Substitutions at the interface between a nanobody and a DUF5640 protein

The target was a DUF5640 domain-containing protein from Gammaproteobacteria, or possibly one domain of it: MNHLTRSYKLFAVVCLSAFLFACASTPNYSEYILGQWDTEISGFPITLEYSDTEISVIGFGQSIPYVLEGNTISFEFQGMQVSTIEIVSDNEMVHTNTTTQAEQTMKRKL

The starting binder was a nanobody of 126 residues: QVQLVESGGGPVEAGGSLRLSCAASGRPLKKYVAAWFRQAPGKEREFLSVLLWNGLTLSIADSVKGRFTMSRDPAKITVYLQMNGLKPEDTAVYYCAAIEYSGDIDYTDPSRYRDWGQGTQVTVSS

Computed backbone of the complex, before any changes:
């Protein structure tokens, strides 16, 4: 009885510590991308807004749904677009299109 | 100033298709936004679609989504509106418009545009 109880307590502490350490090292992309971001498309400066579920281009009156899985974002816009997100800083990210390898730098609009 | 000329309107049966063209001249559309609007009798101009000079369509109105498509011919500074599944309620004068891009205006608002074509009539019979 005492050995099983001690083993469970040790096991629980070790697992909890590992969970906390692992969780602290994992970026939360869904929280990170929220808000407005300045970027360019073919030298054309635009502002994108990410809500929980949609992307919009400010000034154009429409938004489109997106799916975010880990660091991968996808949405239907003139065909399926799939990109990976690199977090550069709290206020800068780079999206890389998985098909074309084109990079798009985005700077958070403060 | 940019001069805009629409063409391709006319009578069409319900369920039919038309392709409108808007030819630009005068100044290059580099850094311009191009849009399609329509105006039915007794109504205000209604936003339909807008694209950037590089051909990226950024918005299309819900009333025509899935039926209308905007595009650009990069070789001829010409924008198009492909209209499919036309209905009698699509009967209107169709206008193209252009303005130099600024990041702080609402491009779905017709009052923001300075350069307008003369319009082309589309009449959809039932």
């Amino acid at each position: 009885m005492n050995h099983l109880t001690r083993s469970y307590k040790l096991f629980a502490v070790v697992c909890l510590s590992a969970f906390l350490f692992a969780c602290a090292s994992t970026p939360n992309y869904s929280e990170y991308i929220l808000g407005q971001w300045d970027t360019e498309i073919s030298g054309f400066p635009i502002t994108l807004e990410y809500s929980d579920t949609e992307i919009s281009v400010i000034g154009f009156g429409q938004s489109i749904p997106y799916v975010l899985e880990g660091n991968t974002i996808s949405f239907e816009f003139q065909g399926m677009q799939v990109s990976t997100i690199e977090i550069v800083s709290d206020n800068e990210m780079v999206h890389t299109n998985t098909t074309t390898q084109a990079e798009q730098t985005m700077k958070r609009k403060l | 100033q940019v001069q805009l000329v629409e063409s391709g309107g006319g009578p069409v049966e319900a369920g039919g298709s038309l392709r409108l063209s808007c030819a630009a001249s005068g100044r290059p559309l580099k850094k311009y936004v191009a849009a399609w609007f329509r105006q039915a009798p007794g109504k205000e101009r209604e936003f339909l679609s807008v694209l950037l000079w590089n051909g990226l369509t950024l918005s299309i109105a819900d009333s025509v989504k899935g039926r209308f498509t905007m595009s650009r011919d990069p070789a001829k500074i010409t924008v198009y509106l492909q209209m499919n599944g036309l209905k009698p309620e699509d009967t209107a004068v169709y206008y193209c418009a252009a303005i130099e891009y600024s990041g702080d205006i609402d491009y779905t608002d017709p009052s923001r545009y300075r350069d307008w074509g003369q319009g082309t009539q589309v009449t959809v019979s039932s």

The site spanned strands and loops of the target, including the hydrophobic residues Ile41, Phe44, Val57, Phe60 and Phe77. The nanobody met it mainly through CDR2 and CDR3. Residues are numbered sequentially along each chain, not by an antibody scheme.

All structures and changes in binding were computed, and none was checked by experiment. Each variant was made from, and compared with, the best design so far, called the reference.

The first variant carried p.Gly103Lys in CDR3, where glycine had no steady contact with the target. It was predicted to come out ahead of the starting design and became the reference. The lysine formed a salt bridge with target Asp38 and lay against Pro45, Ile46 and Thr47, while binder Asp104 gained a hydrogen bond to target Thr47 and a salt bridge to target Lys109. These gains probably outweighed any repulsion between the new lysine and nearby Lys109.

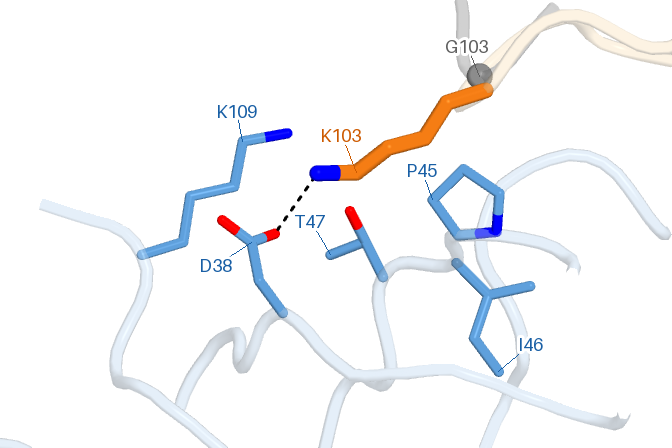
The substitution p.Gly103Lys, with the old residue in gray, the new in orange, and target Asp38, Pro45, Ile46, Thr47 and Lys109 in blue. In every panel, a dashed line is a polar contact in that particular model; some don't hold up in repeat predictions, and the text doesn't count them.

The substitution p.Ser59Tyr replaced a CDR2 serine that rested against target Phe60 and Gln62, hydrogen bonding to Gln62 and to the Phe60 backbone. Predicted binding went down sharply. The variant could not be placed reliably on the target, perhaps because a bulky ring could not fit where the small serine had made its bonds.

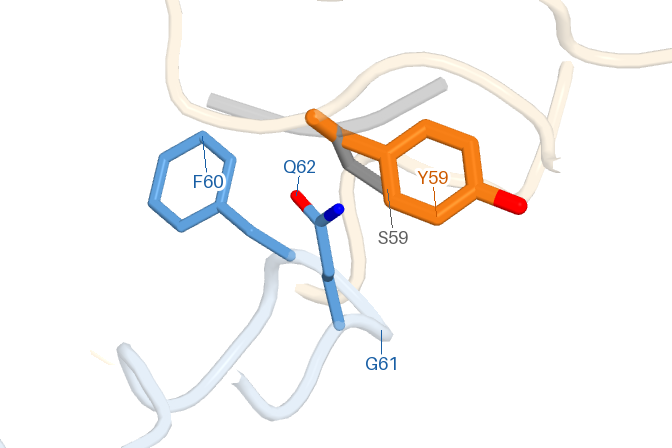
The substitution p.Ser59Tyr beside target Phe60, Gly61 and Gln62.

In CDR3, p.Ile105Tyr changed a residue that only grazed target Gly59. In the prediction it looked like a wash, and the reference stayed. Tyrosine merely brushed target Ile58 and Gly59, suggesting that neither side chain contributed much.

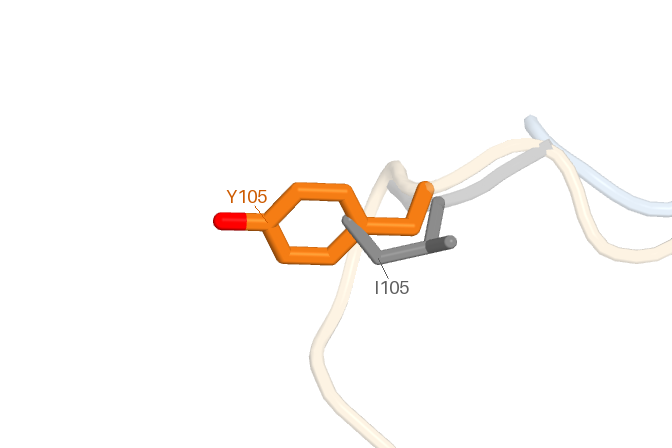
The substitution p.Ile105Tyr, with no target residue near enough to draw.

The substitution p.Asp106Glu lengthened an acidic CDR3 residue in faint contact with target Gly59. This variant was expected to bind about as well as the reference and was not kept. Glutamate settled against Gly59, but binder Asp104 lost contact with target Ile58, possibly an even trade.

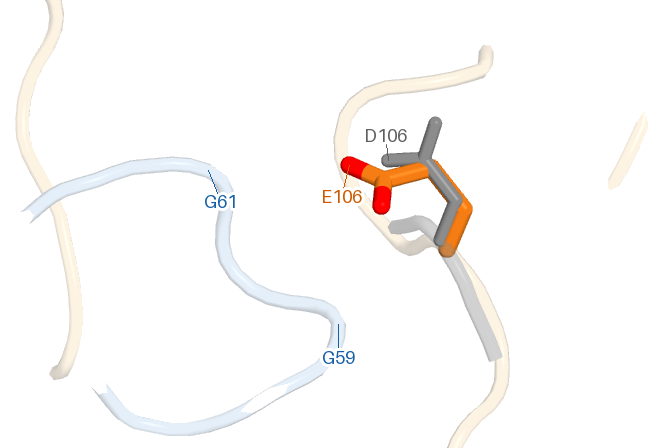
The substitution p.Asp106Glu near target Gly59 and Gly61.

The pair p.Leu56Phe/p.Lys103Gly altered a CDR2 leucine touching target Ile41, Phe77 and Gln78, along with the lysine paired with target Asp38. Carrying both, the binder was predicted to be impaired. Phenylalanine lay against target Ile41 and Ile46, the Asp38 salt bridge vanished, and binder Asp104 lost its hydrogen bond to target Thr47. Undoing the earlier lysine gain could account for this, so the effect of phenylalanine remained unknown.

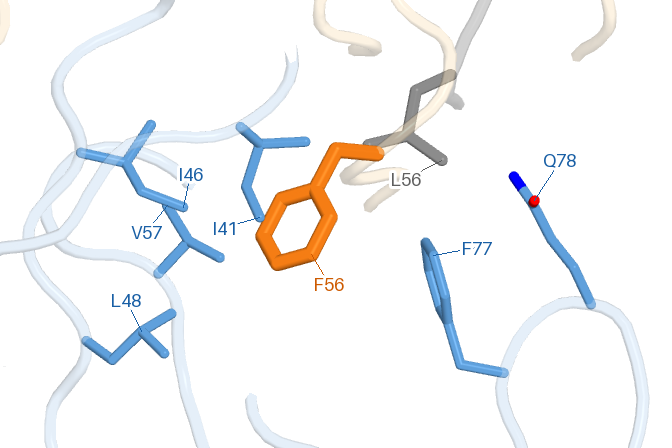
The substitution p.Leu56Phe among target residues including Ile41, Ile46, Phe77 and Gln78.

With p.Leu56Lys, that same leucine against target Ile41, Phe77 and Gln78 was changed alone. What the calculation showed was far looser binding. No dependable pose emerged, but a charged amine would plausibly be costly to bury beside isoleucine and phenylalanine.

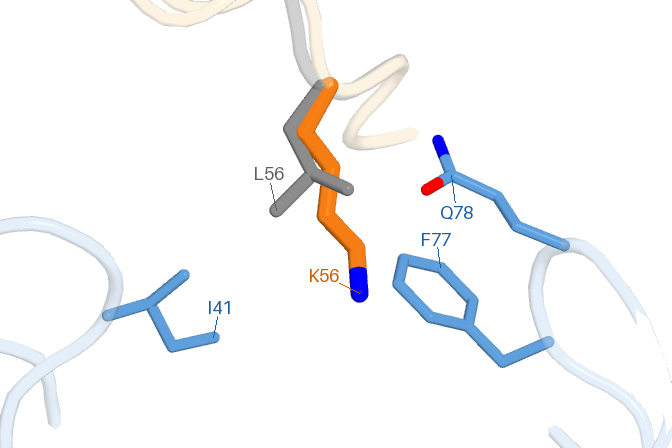
The substitution p.Leu56Lys, laid onto the reference pose, with target Ile41, Phe77 and Gln78.

The substitution p.Tyr101Ile replaced a CDR3 tyrosine that contacted target Phe44, Pro45 and Phe60 and hydrogen bonded to the Pro45 backbone. If tested, it would be expected to fall behind the reference. Its placement was uncertain. Isoleucine has neither the ring nor the hydroxyl, so both packing and hydrogen bonding probably suffered.

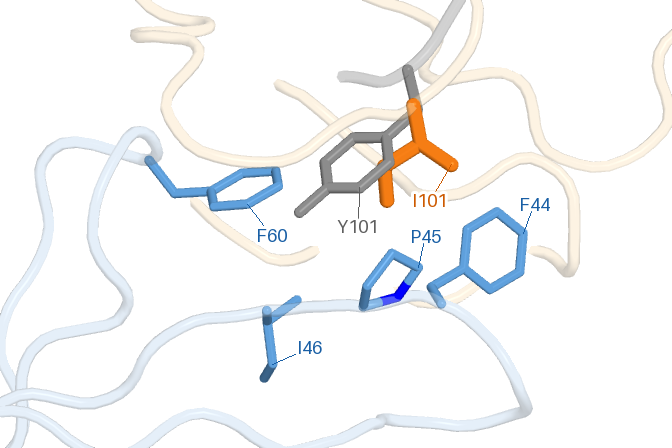
The substitution p.Tyr101Ile with target Phe44, Pro45, Ile46 and Phe60.

Further along CDR3, p.Tyr107Phe took the hydroxyl from a residue that leaned on target Phe60 and shared a backbone hydrogen bond with target Gly59. Computed binding went down. Both contacts survived, but binder Leu56 parted from target Phe77, and binder Asp104 from target Thr47 and Ile58. The local contacts did not explain the decline, which may have been indirect.

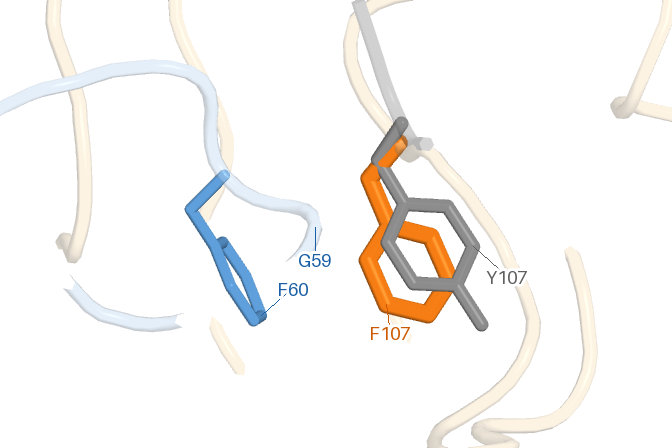
The substitution p.Tyr107Phe beside target Gly59 and Phe60.

In CDR2, p.Thr57Trp enlarged a residue that scarcely reached target Phe77 and Gln78. The modelled result looked like a draw, and threonine stayed. Tryptophan spread over target Ser56, Val57, Phe60, Ile64 and Phe77, while binder Leu58 lost target Phe60 and binder Asp104 lost target Ile58. The new packing may simply have offset what was lost.

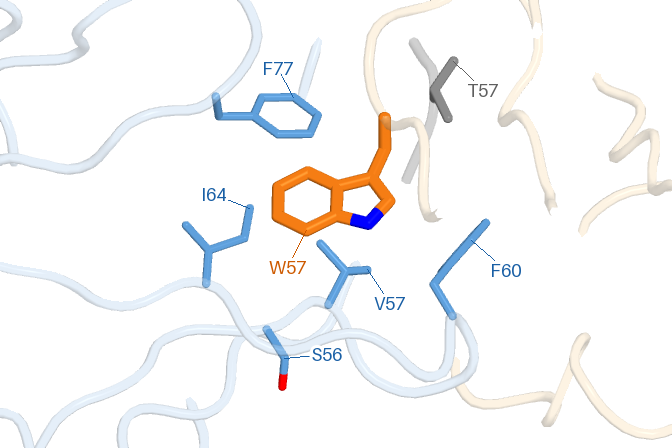
The substitution p.Thr57Trp, with the old binder laid onto the new pose, among target Ser56, Val57, Phe60, Ile64 and Phe77.

The pair p.Val50Tyr/p.Asn54Thr changed two CDR2 residues. Valine had touched target Phe60, and asparagine had touched target Ser42 and Phe44, hydrogen bonding to the serine. The variant was predicted to bind far less avidly than the reference, and it had no trustworthy pose. Crowding at Phe60 or loss of the hydrogen bond could have been responsible, but the two were not separated.

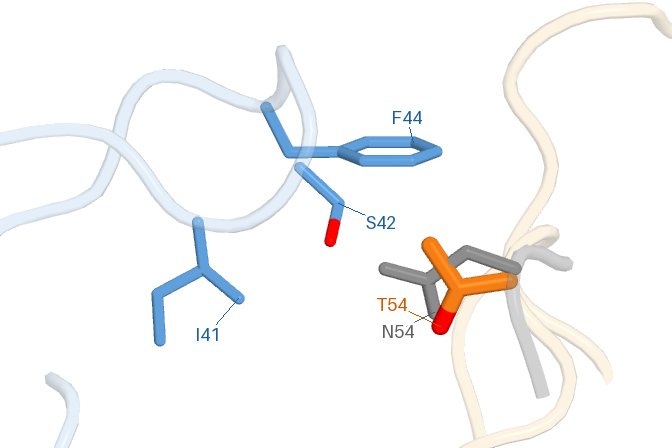
The substitution p.Asn54Thr, laid onto the reference pose, with target Ile41, Ser42 and Phe44.

The substitution p.Thr108Leu changed a CDR3 threonine that skimmed target Gly59, Phe60 and Gly61. Carrying it, the binder was improved in predicted binding and became the reference. Leucine pressed against Phe60 and Gly61, although binder Leu56 lost contact with target Phe77. A larger nonpolar side chain probably covered this part of the target loop better.

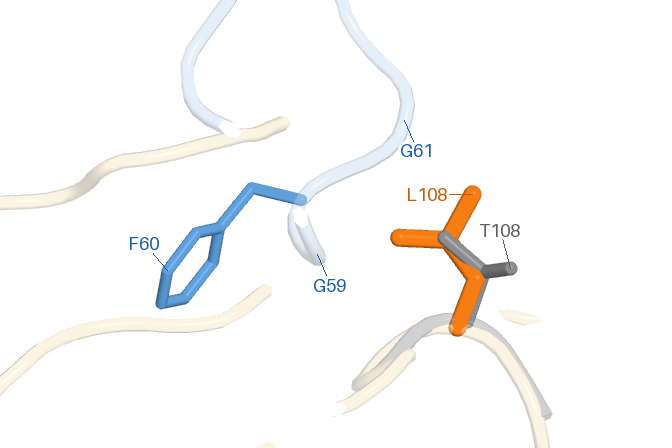
The substitution p.Thr108Leu beside target Gly59, Phe60 and Gly61.

Next, p.Thr57Ile/p.Lys103Gly replaced a threonine at the fringe of target Phe77 and the lysine contacting target Asp38, Pro45 and Ile46. What emerged was looser predicted binding. Isoleucine stayed just as marginal, whereas the salt bridge disappeared and binder Asp104 again lost its bond to target Thr47. Given the first variant, the missing lysine was the likelier cause.

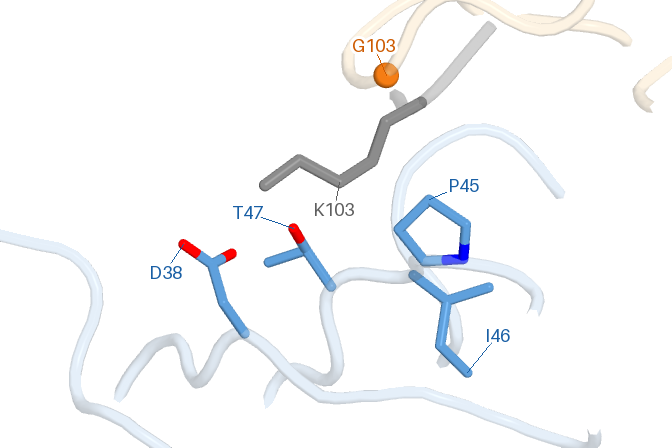
The substitution p.Lys103Gly with target Asp38, Pro45, Ile46 and Thr47.

The pair p.Leu56Ser/p.Lys103Ile changed the leucine resting on target Ile41 and the lysine bridging to target Asp38. It was predicted to come out far behind the reference. No reliable pose was found. Serine offers little nonpolar surface and isoleucine cannot form a salt bridge, so either or both may have hurt.

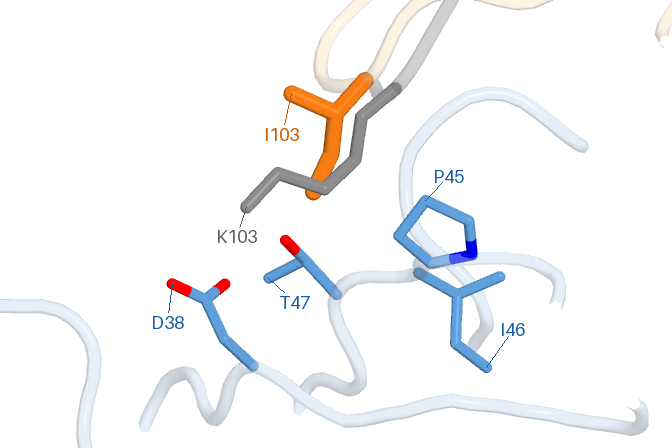
The substitution p.Lys103Ile with target Asp38, Pro45, Ile46 and Thr47.

The substitution p.Trp53Gly removed a CDR2 side chain that had touched target Phe44 at the start but had no steady contact in the current reference. Predicted binding went up, and this variant became the reference. Glycine hardly reached Phe44, but binder Lys31 gained a hydrogen bond to the backbone of target Gly43, and binder Leu56 regained target Phe77. Shedding the bulky ring may have let neighboring residues settle closer.

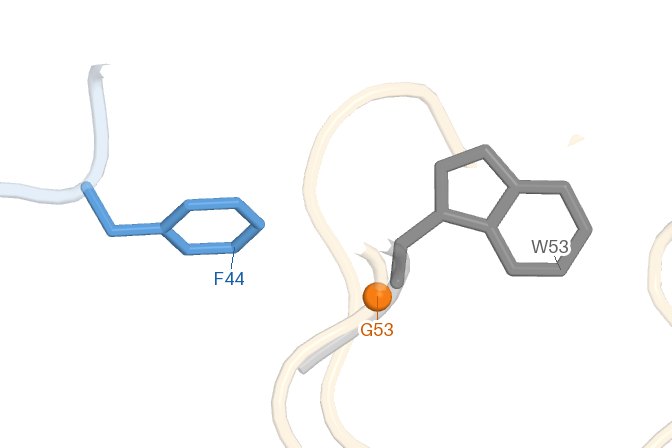
The substitution p.Trp53Gly near target Phe44.

In CDR1, p.Tyr32Met replaced a tyrosine in glancing contact with target Phe44. Computationally, it looked like a step backward. Methionine made equally faint contact, but binder Leu56 lost target Ile41 and binder Asp104 lost target Ile58. The tyrosine may have helped to support the binding loops.

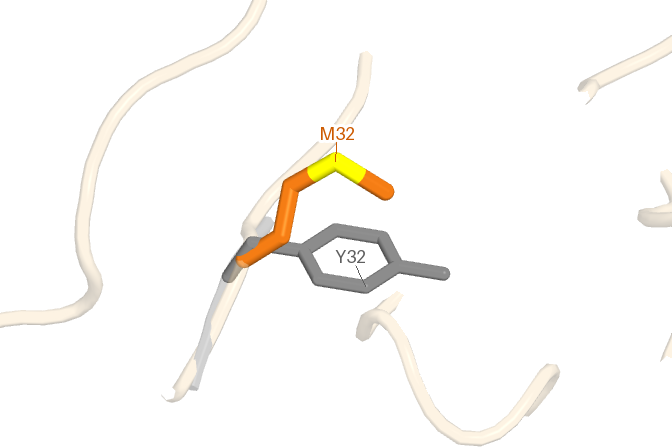
The substitution p.Tyr32Met, with no target residue near enough to draw.

The substitution p.Leu108Gln put a polar residue in place of the leucine lying on target Phe60 and Gly61. The variant was expected to bind less avidly than the reference. Glutamine traded that packing for a hydrogen bond to the Phe60 backbone, and binder Ser59 lost its packing against target Gln62. As with threonine, a polar side chain seemed to serve less well here than leucine.

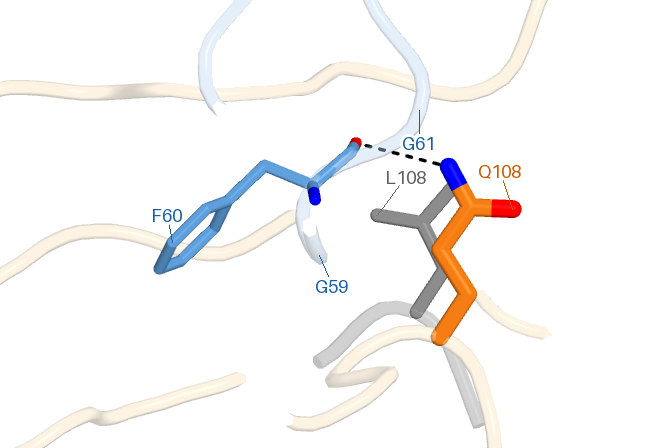
The substitution p.Leu108Gln beside target Gly59, Phe60 and Gly61.

The pair p.Leu56Thr/p.Leu58Met changed two CDR2 leucines, the first touching target Ile41 and Phe77 and the second target Phe60. With both, the binder was predicted to be improved, and it became the reference. Threonine kept the Phe77 contact, while methionine reached target Ile41, Val57 and Phe60. The flexible methionine may have taken over Ile41 from its smaller neighbor, though neither substitution was tried alone.

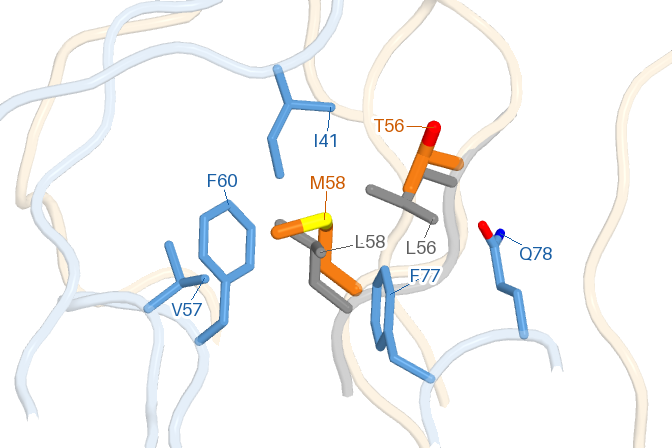
The substitutions p.Leu56Thr/p.Leu58Met among target Ile41, Val57, Phe60, Phe77 and Gln78.

The pair p.Leu52Tyr/p.Asp106Ser altered a CDR2 leucine set against target Phe44 and Phe60, and the aspartate grazing target Gly59. The prediction showed much looser binding, with no dependable pose. Since binder position 106 had tolerated glutamate, crowding by the tyrosine seemed the likelier cause, although it was not isolated.

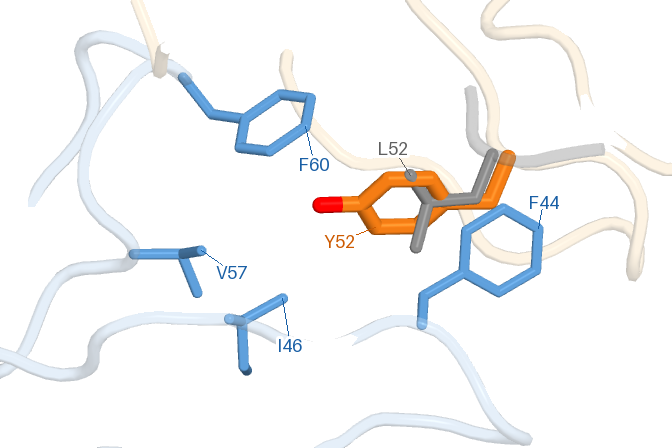
The substitution p.Leu52Tyr, laid onto the reference pose, with target Phe44, Ile46, Val57 and Phe60.

The substitution p.Asp106Pro changed only that aspartate beside target Gly59. It was predicted to come out level with the reference and was not kept. Proline also just brushed Gly59, and binder Asn54 lost its packing against target Ser42. The acidic group at binder position 106 appeared dispensable.

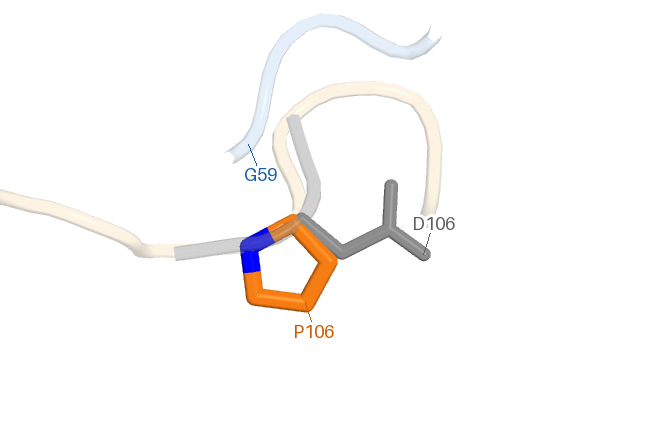
The substitution p.Asp106Pro near target Gly59.

The best design overall carried p.Trp53Gly/p.Leu56Thr/p.Leu58Met/p.Gly103Lys/p.Thr108Leu. It was predicted to bind far better than the starting nanobody, and its interface was modelled with confidence.

Its sequence was: QVQLVESGGGPVEAGGSLRLSCAASGRPLKKYVAAWFRQAPGKEREFLSVLLGNGTTMSIADSVKGRFTMSRDPAKITVYLQMNGLKPEDTAVYYCAAIEYSKDIDYLDPSRYRDWGQGTQVTVSS

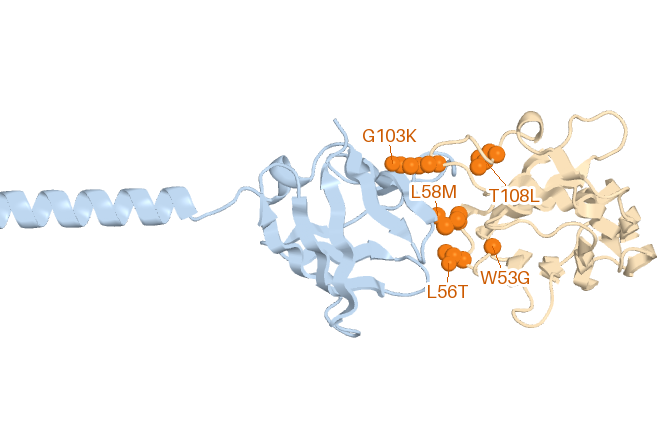
The final complex, with the target in pale blue, the binder in pale orange, and side chains that differ from the start as orange spheres.

Taken together, the predictions favored close nonpolar packing around target Phe44 and Phe60, supplied by binder Val50, Leu52, Met58, Tyr101, Tyr107 and Leu108. They preferred tyrosine at binder positions 101 and 107, leucine over the polar residues tried at 108, and Thr56 together with Met58 to cover target Phe77 and Ile41. Around this core they favored specific polar partners: binder Lys103 for target Asp38, binder Asp104 for target Thr47 and Lys109, and the small binder Ser59 for target Gln62 and the Phe60 backbone. Binder Asn54 and Lys31 added hydrogen bonds to target Ser42 and Gly43, respectively, and glycine was preferred to tryptophan at binder position 53.

The predictions argued against a positive charge at binder position 56, a large ring at 59, and the loss of Lys103 or Tyr32. Tyrosine at binder positions 50 and 52 was also suspect, though seen only in paired substitutions. Single substitutions at binder positions 57, 105 and 106 made little predicted difference, even when they added contacts.